# A nanobody on the helical face of an IDEAL domain

The surface this nanobody covers lies near the C-terminus of an IDEAL domain-containing protein from Alicyclobacillus. It consists of two helices and the short loop between them, with a hydrophobic strip bordered by charged side chains. Nothing here has been tested at the bench: the structures and all effects on binding are computed.

Target sequence: MMENTSKQQPTRPPFTPGELSQMADQVVHQAVTSWYRDWLRSQIDEALDARDKVRFHELADEWNQRYAR

Starting nanobody: QVQLQESGGGTVQPGGSLKLSCSAAPEIAGSIEDMGWFRQAPGQEREFVAGIRWFRGRTYYADSVKGRFTISRDNAMNAVYLQMNSVKAEDTAVYYCAATGLVVWIEDEEGYDYWGQGTQVTVSS

This is the structural model for those sequences.
């Protein structure tokens, strides 16, 4: 006969499956964003080194639009 | 209100050395992307001397100062330095620090939003 009427609260997992999925998406998004930012900045520096003003301003405009405060 | 403050100007003998400093006010320090040094001799247009792009610390120099001047920055700060070595009479000028929160063509003074008041460097023979 089952006598256990005590509802033991299970130890709450640190995160639900939905929370884990959302955190993983954020980690990927942050990594891609950081990679693209670094890549774009490298392209800007290369355009300056090459003295390519047209390309520089196109890239710098994108940078300034996305990342300048 | 003063957003950039230069210091370190003075008189130096030809062949000597001098170090200029520029510090950014706290209000703009966290947003700087490019900083540079420009100079203006009497009767001449202001000209680019050296610049530093904050990302990865890449440096750029006018041809007239390559090998003699070094621009550097404080890792903890939005401050830059200009180490002037082997100075010549032609280096006599008022030196201006400039900064911007944008990525700009480093040599183009029109891209810089903030300017210091200038510090005089005199190379006396």
């Amino acid at each position: 006969m089952m006598e256990n009427t005590s509802k033991q609260q299970p130890t709450r997992p640190p995160f639900t499956p939905g929370e884990l999925s959302q955190m993983a998406d954020q980690v990927v998004h942050q990594a891609v964003t950081s990679w693209y930012r670094d890549w774009l900045r490298s392209q800007i520096d290369e355009a300056l080194d090459a003295r390519d003003k047209v390309r520089f301003h196109e890239l710098a405009d994108e940078w300034n639009q996305r990342y300048a405060r | 209100q003063v957003q950039l403050q230069e210091s370190g100007g003075g008189t130096v003998q030809p062949g000597g050395s001098l170090k200029l400093s520029c510090s950014a006010a706290p209000e703009i320090a966290g947003s700087i992307e490019d900083m540079g040094w420009f100079r203006q001799a009497p009767g001449q247009e202001r000209e680019f001397v050296a610049g530093i792009r904050w990302f990865r610390g890449r440096t750029y120099y006018a041809d007239s100062v390559k090998g003699r001047f070094t621009i550097s920055r404080d890792n903890a700060m939005n401050a830059v330095y200009l180490q002037m070595n082997s100075v010549k009479a032609e280096d006599t000028a008022v030196y201006y620090c400039a900064a911007t929160g944008l990525v700009v063509w480093i040599e183009d003074e029109e891209g810089y939003d903030y300017w210091g008041q200038g510090t005089q460097v005199t190379v006396s023979s």

Residues are numbered sequentially along each chain, without an antibody numbering scheme. Substitutions are always in the binder. Each variant is made from, and compared with, the best design so far, which I call the reference.

At the start, the binder's CDR1 and CDR2 face the first helix, meeting target R41, D45, L48 and D49. CDR3 lies over the hydrophobic strip, which includes target I44, L48, F56 and W63, and reaches R51 and K53 in the loop.

## CDR1 and CDR2 along the helices

In the variant with R53K and Y60R, the binder's predicted hold on the target is weaker. In the reference, CDR2's R53 forms a salt bridge with target D45, though it sits close to the like-charged R41, and Y60 rests against target L48. The variant cannot be placed on the target with confidence, so there are no new contacts to read. Lysine offers fewer hydrogen bonds than arginine, and arginine is a poor stand-in for a ring beside a leucine, so either could be responsible.

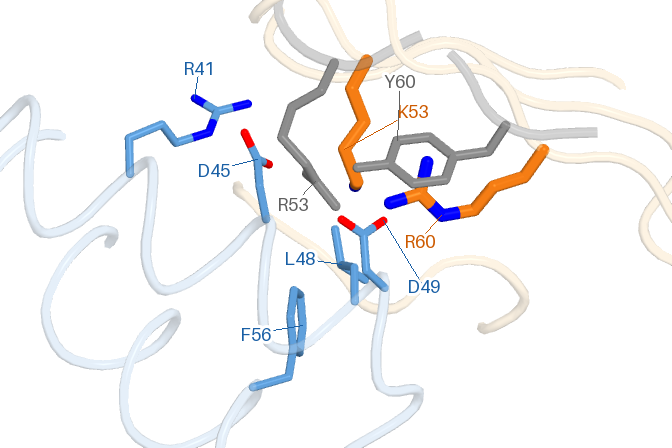
R53K and Y60R near target R41, D45, L48 and D49, with old side chains in gray, new ones in orange and target residues in blue. Here and below, any dashes link polar atoms that lie close in one sampled model; the text follows the consensus of the predictions, so the two can differ.

Making S31D and R56S together improves predicted affinity for the target. In CDR1, S31 has no stable partner, whereas D31 lies against the target's terminal R69, a natural neighbor for an acid. In CDR2, R56 only grazes target D38, while the shorter S56 hydrogen-bonds to D45. Around them, binder R58 gains a hydrogen bond to the backbone of D45, Y60 gains one to D49, V103 reaches A60, and R53 no longer crowds R41. CDR2 seems to seat better, although this pair alone cannot apportion the credit. The variant becomes the reference.

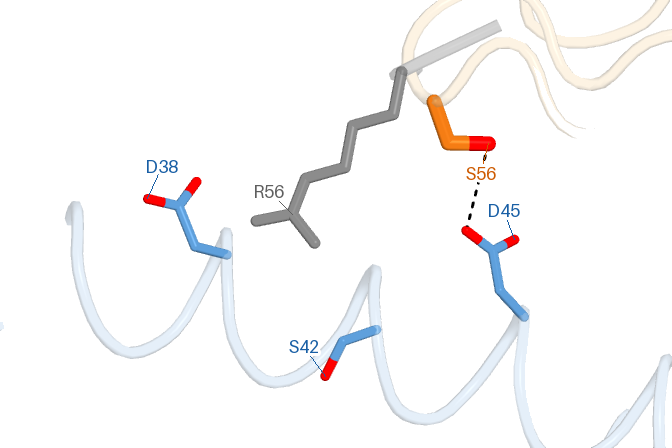
R56S with target D38, S42 and D45.

## The margins of the site

Comparing D108W with the reference, the predicted advantage goes to the reference. D108, in CDR3, forms a salt bridge with target K53, and the tryptophan finds no lasting contact. The cost could come from the lost charge pair or from a bulky ring left with nowhere to settle.

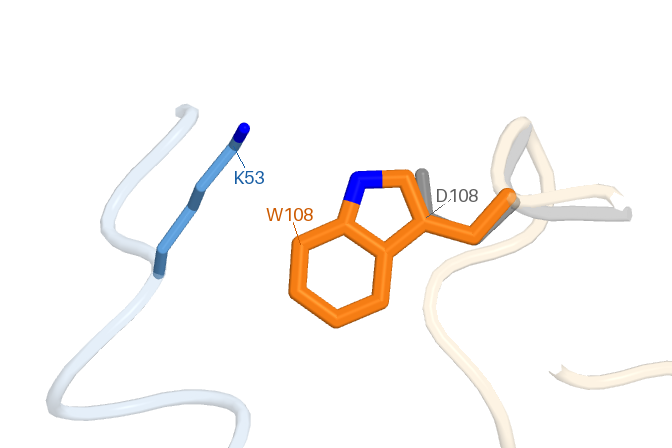
D108W with target K53.

After G101Q and V104P, the binder is predicted to hold on about as tightly as the reference does. Both CDR3 positions are peripheral. G101 just brushes target A68 and Q101 has no regular partner, while valine and proline at 104 both skim F56. Binder R53 picks up target L48, and the bridge from D108 to K53 disappears without a net penalty, a hint that it is dispensable. The reference stays.

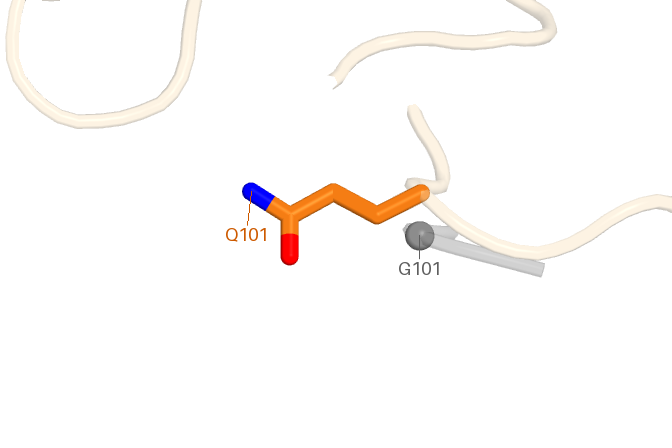
G101Q, with no target residue close enough to be drawn.

The variant with D31T and E107Q probably binds worse, going by the prediction. It removes the CDR1 acid beside target R69 and the CDR3 acid that pairs with target R51, and no reliable binding mode emerges. Neutral side chains may well complement these arginines less effectively, but the two losses cannot be separated.

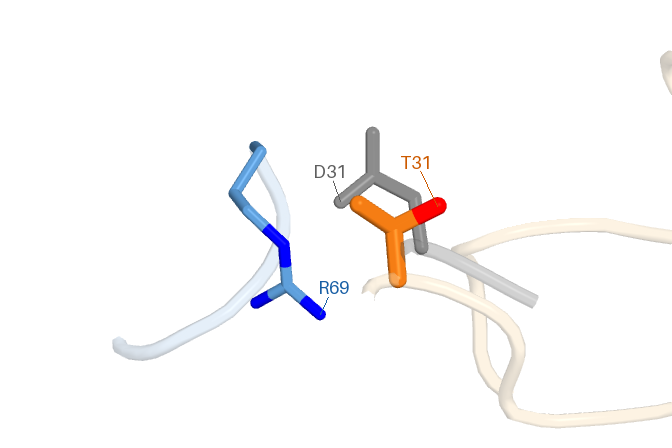
D31T with target R69.

## Around target D45 and L48

The predicted effect of S56R on binding is detrimental. The restored arginine hydrogen-bonds to target S42 instead of D45, and binder R58 loses its bond to the D45 backbone. Because this reverses just one of the earlier pair of substitutions, it shows that serine contributes in its own right. One might expect arginine to suit an acidic helix, but a short hydroxyl apparently fits this spot better.

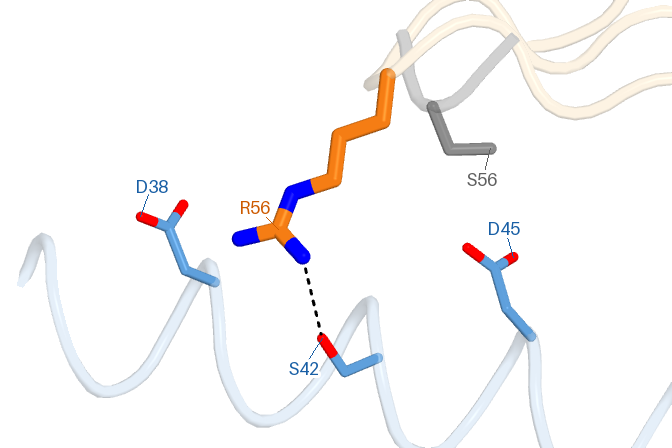
S56R with target D38, S42 and D45.

With S56R and I106H together, the modelled hold on the target is weaker. Here R56 has no consistent partner, and the hydrogen bonds from binder R58 to the D45 backbone and from Y60 to D49 both go. In CDR3, I106 sits against target L48, which the more polar histidine scarcely reaches. That looks like poorer packing, but S56R is unfavorable by itself, so the histidine's share is uncertain.

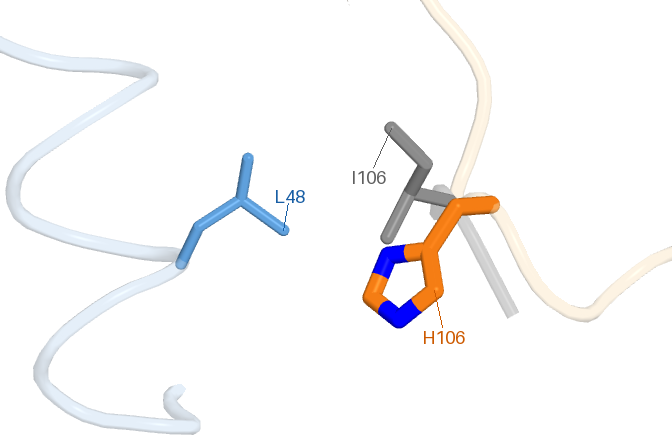
I106H with target L48.

## The flanks of CDR3 and the CDR2 ridge

Combining L102W and E107P sharply weakens predicted affinity. In the reference, L102 leans on target N64 and E107 pairs with R51; the variant has no dependable position on the target. Tryptophan may be too large beside the helix, while proline removes a charge and restricts the CDR3 backbone. Either could upset the loop.

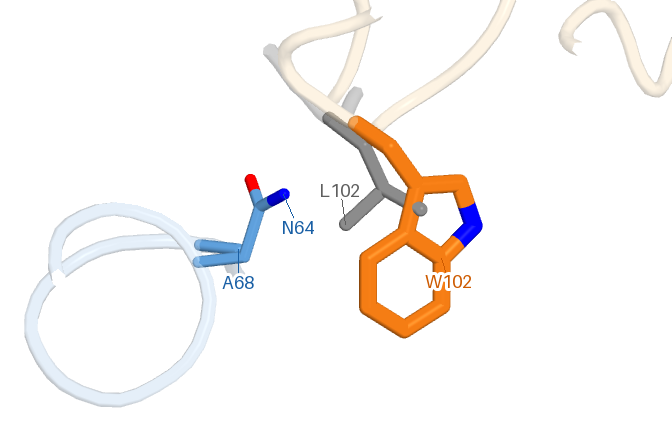
L102W with target N64 and A68.

Between the variant with F55Y and D108E and the reference, the predicted advantage goes to the variant. Both substitutions preserve the existing contacts: CDR2's Y55 lies against target R41 as the phenylalanine does, and E108 keeps the salt bridge to K53. Binder R53 also comes to rest on L48. An aromatic ring suits an arginine neighbor, and glutamate has more reach than aspartate, but the contacts do not reveal which substitution helps. Both go into the new reference.

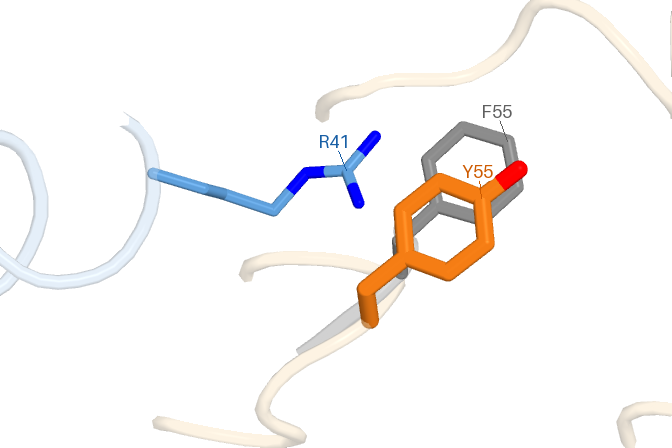
F55Y with target R41.

After R58M, the binder is expected to hold on far more loosely than the reference does. R58 lies across target D45 and D49, hydrogen-bonding to the backbone of the former and forming a salt bridge with the latter. Methionine has comparable length but no charge or donor groups, and it only glances off D49. Binder S56 also loses its bond to D45, and Y60 its packing against D49. I take this arginine to be the anchor for CDR2 on the acidic patch.

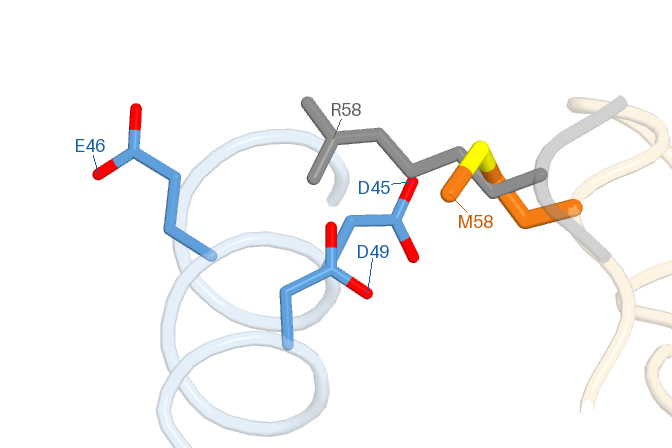
R58M with target D45, E46 and D49.

The variant with Y55R and E107R probably binds much worse, according to the prediction. It replaces the ring against target R41 and the acid paired with target R51, and no trustworthy complex results. Each new arginine would face a target arginine, so repulsion is plausible at both sites. Every substitution of E107 so far has accompanied an unresolved binding mode, but never as the only change.

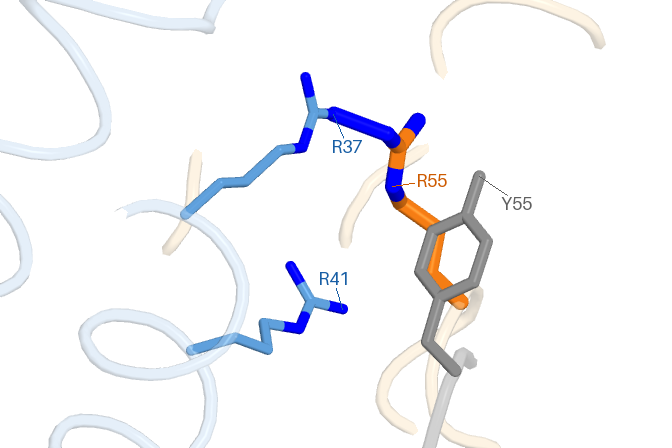
Y55R with target R37 and R41.

## The target's connecting loop

The predicted effect of E108I on binding is neutral, and the reference keeps its glutamate. The salt bridge to target K53 goes, and isoleucine makes no persistent contact in its place. Exposed salt bridges often contribute little, since water competes for both partners. This suggests that the earlier trouble with tryptophan at 108 owes more to its bulk than to the missing charge, although the backgrounds differ.

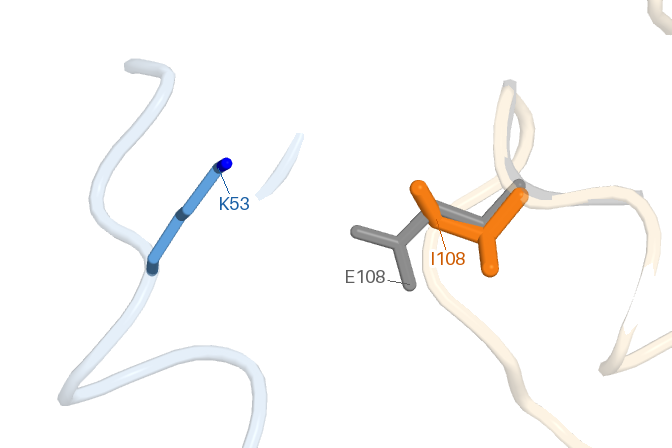
E108I with target K53.

In the W105Y variant, the computed hold on the target is much weaker. In the reference, CDR3's W105 nestles among target L48, R51, K53 and F56, where the first helix turns into the loop. Tyrosine keeps L48, K53 and F56 but misses R51, and binder R58 loses its packing against D49. Aromatic character is evidently not enough: the broader indole seems necessary to fill this corner.

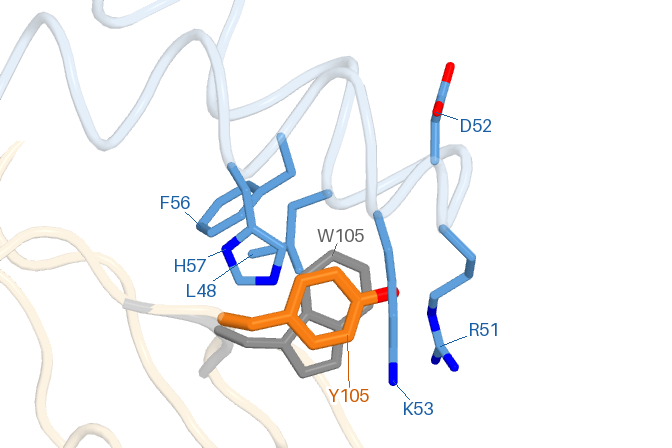
W105Y with target L48, R51, D52, K53 and F56.

## Between the helices and along their edge

V103L greatly weakens predicted affinity. V103, in CDR3, sits between the helices against target I44, F56, A60 and W63, with a backbone hydrogen bond to N64. Leucine keeps I44, W63 and that bond but loses F56 and A60. The disturbance spreads, as binder E33 comes away from W63, S56 loses its bond to D45, and R58 no longer packs against D49. Leucine branches farther from the backbone than valine, and that shape may shift the whole binder.

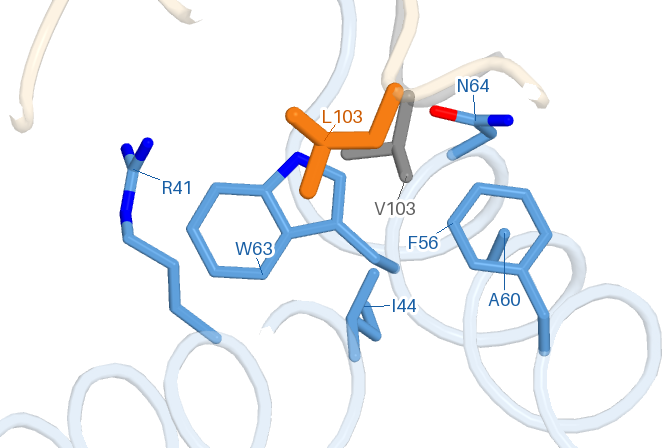
V103L with target I44, F56, A60, W63 and N64.

When S56R is set against the present reference, the prediction favors the reference. Once more the side chain trades target D45 for S42, and binder R58 loses its hydrogen bond to the D45 backbone. New packing between binder R53 and D45 does not compensate. The preference for serine thus holds with Y55 and E108 in place.

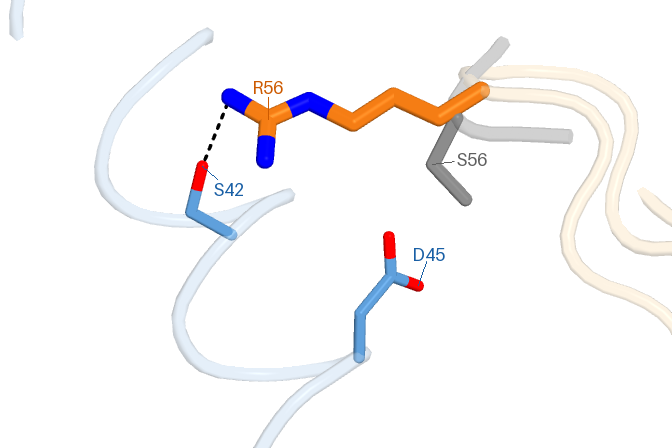
S56R with target S42 and D45.

After V103Q, the binder is predicted to hold on more tightly than the reference does, and this variant takes its place. Glutamine keeps target I44, A60 and W63 and the backbone bond to N64, giving up only F56. Losing F56 is therefore unlikely to explain the leucine result by itself. Glutamine's slender stem and flat amide may fit without disturbing the neighbors, but no new contact accounts for the gain.

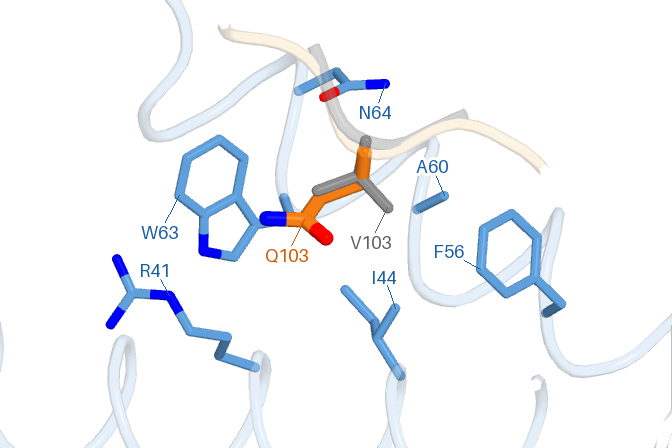
V103Q with target I44, F56, A60, W63 and N64.

The Q103K variant probably binds far worse, judging by the prediction. Lysine retains the contacts with target I44, A60 and W63 and the backbone bond to N64, but brings a positive charge close to target R41. With the packing so similar, the likely cause is repulsion, perhaps compounded by the cost of partly burying a charge. Glutamine stays.

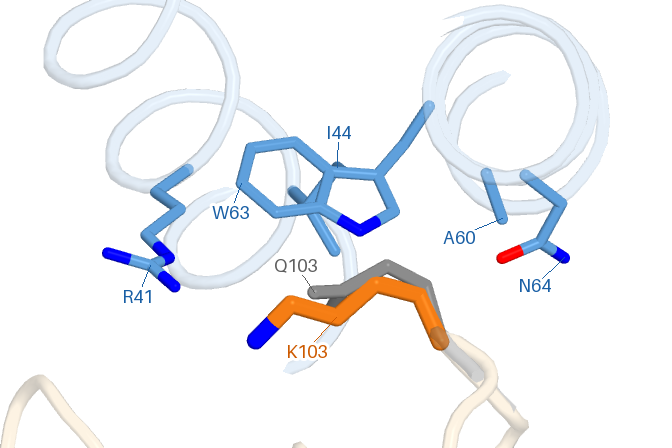
Q103K with target R41, I44, A60, W63 and N64.

## What this target wants from a binder

The best design carries S31D, F55Y, R56S, V103Q and D108E. It is predicted to bind far better than the starting nanobody, with moderate confidence in the modelled interface.

Final nanobody: QVQLQESGGGTVQPGGSLKLSCSAAPEIAGDIEDMGWFRQAPGQEREFVAGIRWYSGRTYYADSVKGRFTISRDNAMNAVYLQMNSVKAEDTAVYYCAATGLQVWIEEEEGYDYWGQGTQVTVSS

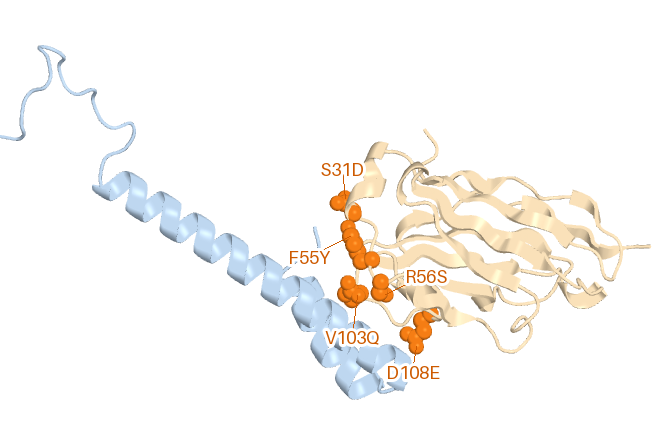
The whole final complex, with the target in pale blue, the binder in pale orange and the side chains that differ from the start as orange spheres.

The predictions favor a close-fitting CDR3 on the hydrophobic strip. Binder position 105 wants tryptophan against target L48 and the connecting loop. Position 103, against target I44, A60 and W63, wants an uncharged side chain of suitable shape: glutamine does best, valine serves, and leucine and lysine fare very poorly. On the acidic patch around target D45 and D49, the predictions favor arginine at binder position 58 and a small serine at 56, where arginine is consistently worse.

Other preferences are less certain, because they rest on paired substitutions or on contacts alone. The models support keeping R53 beside target D45, aromatic rings at 55 and 60, and aliphatic side chains at 102 and 106. They also support acids at binder positions 31, 33 and 107, facing target R69, R41 and R51 respectively. Positions 101 and 104 look tolerant, and 108 accepts an acid or isoleucine, though tryptophan is unfavorable.

Above all, the predictions argue against adding positive charge near the target's arginines, removing the charge at binder position 58, or assuming that a chemically conservative substitution will fit at 103 or 105.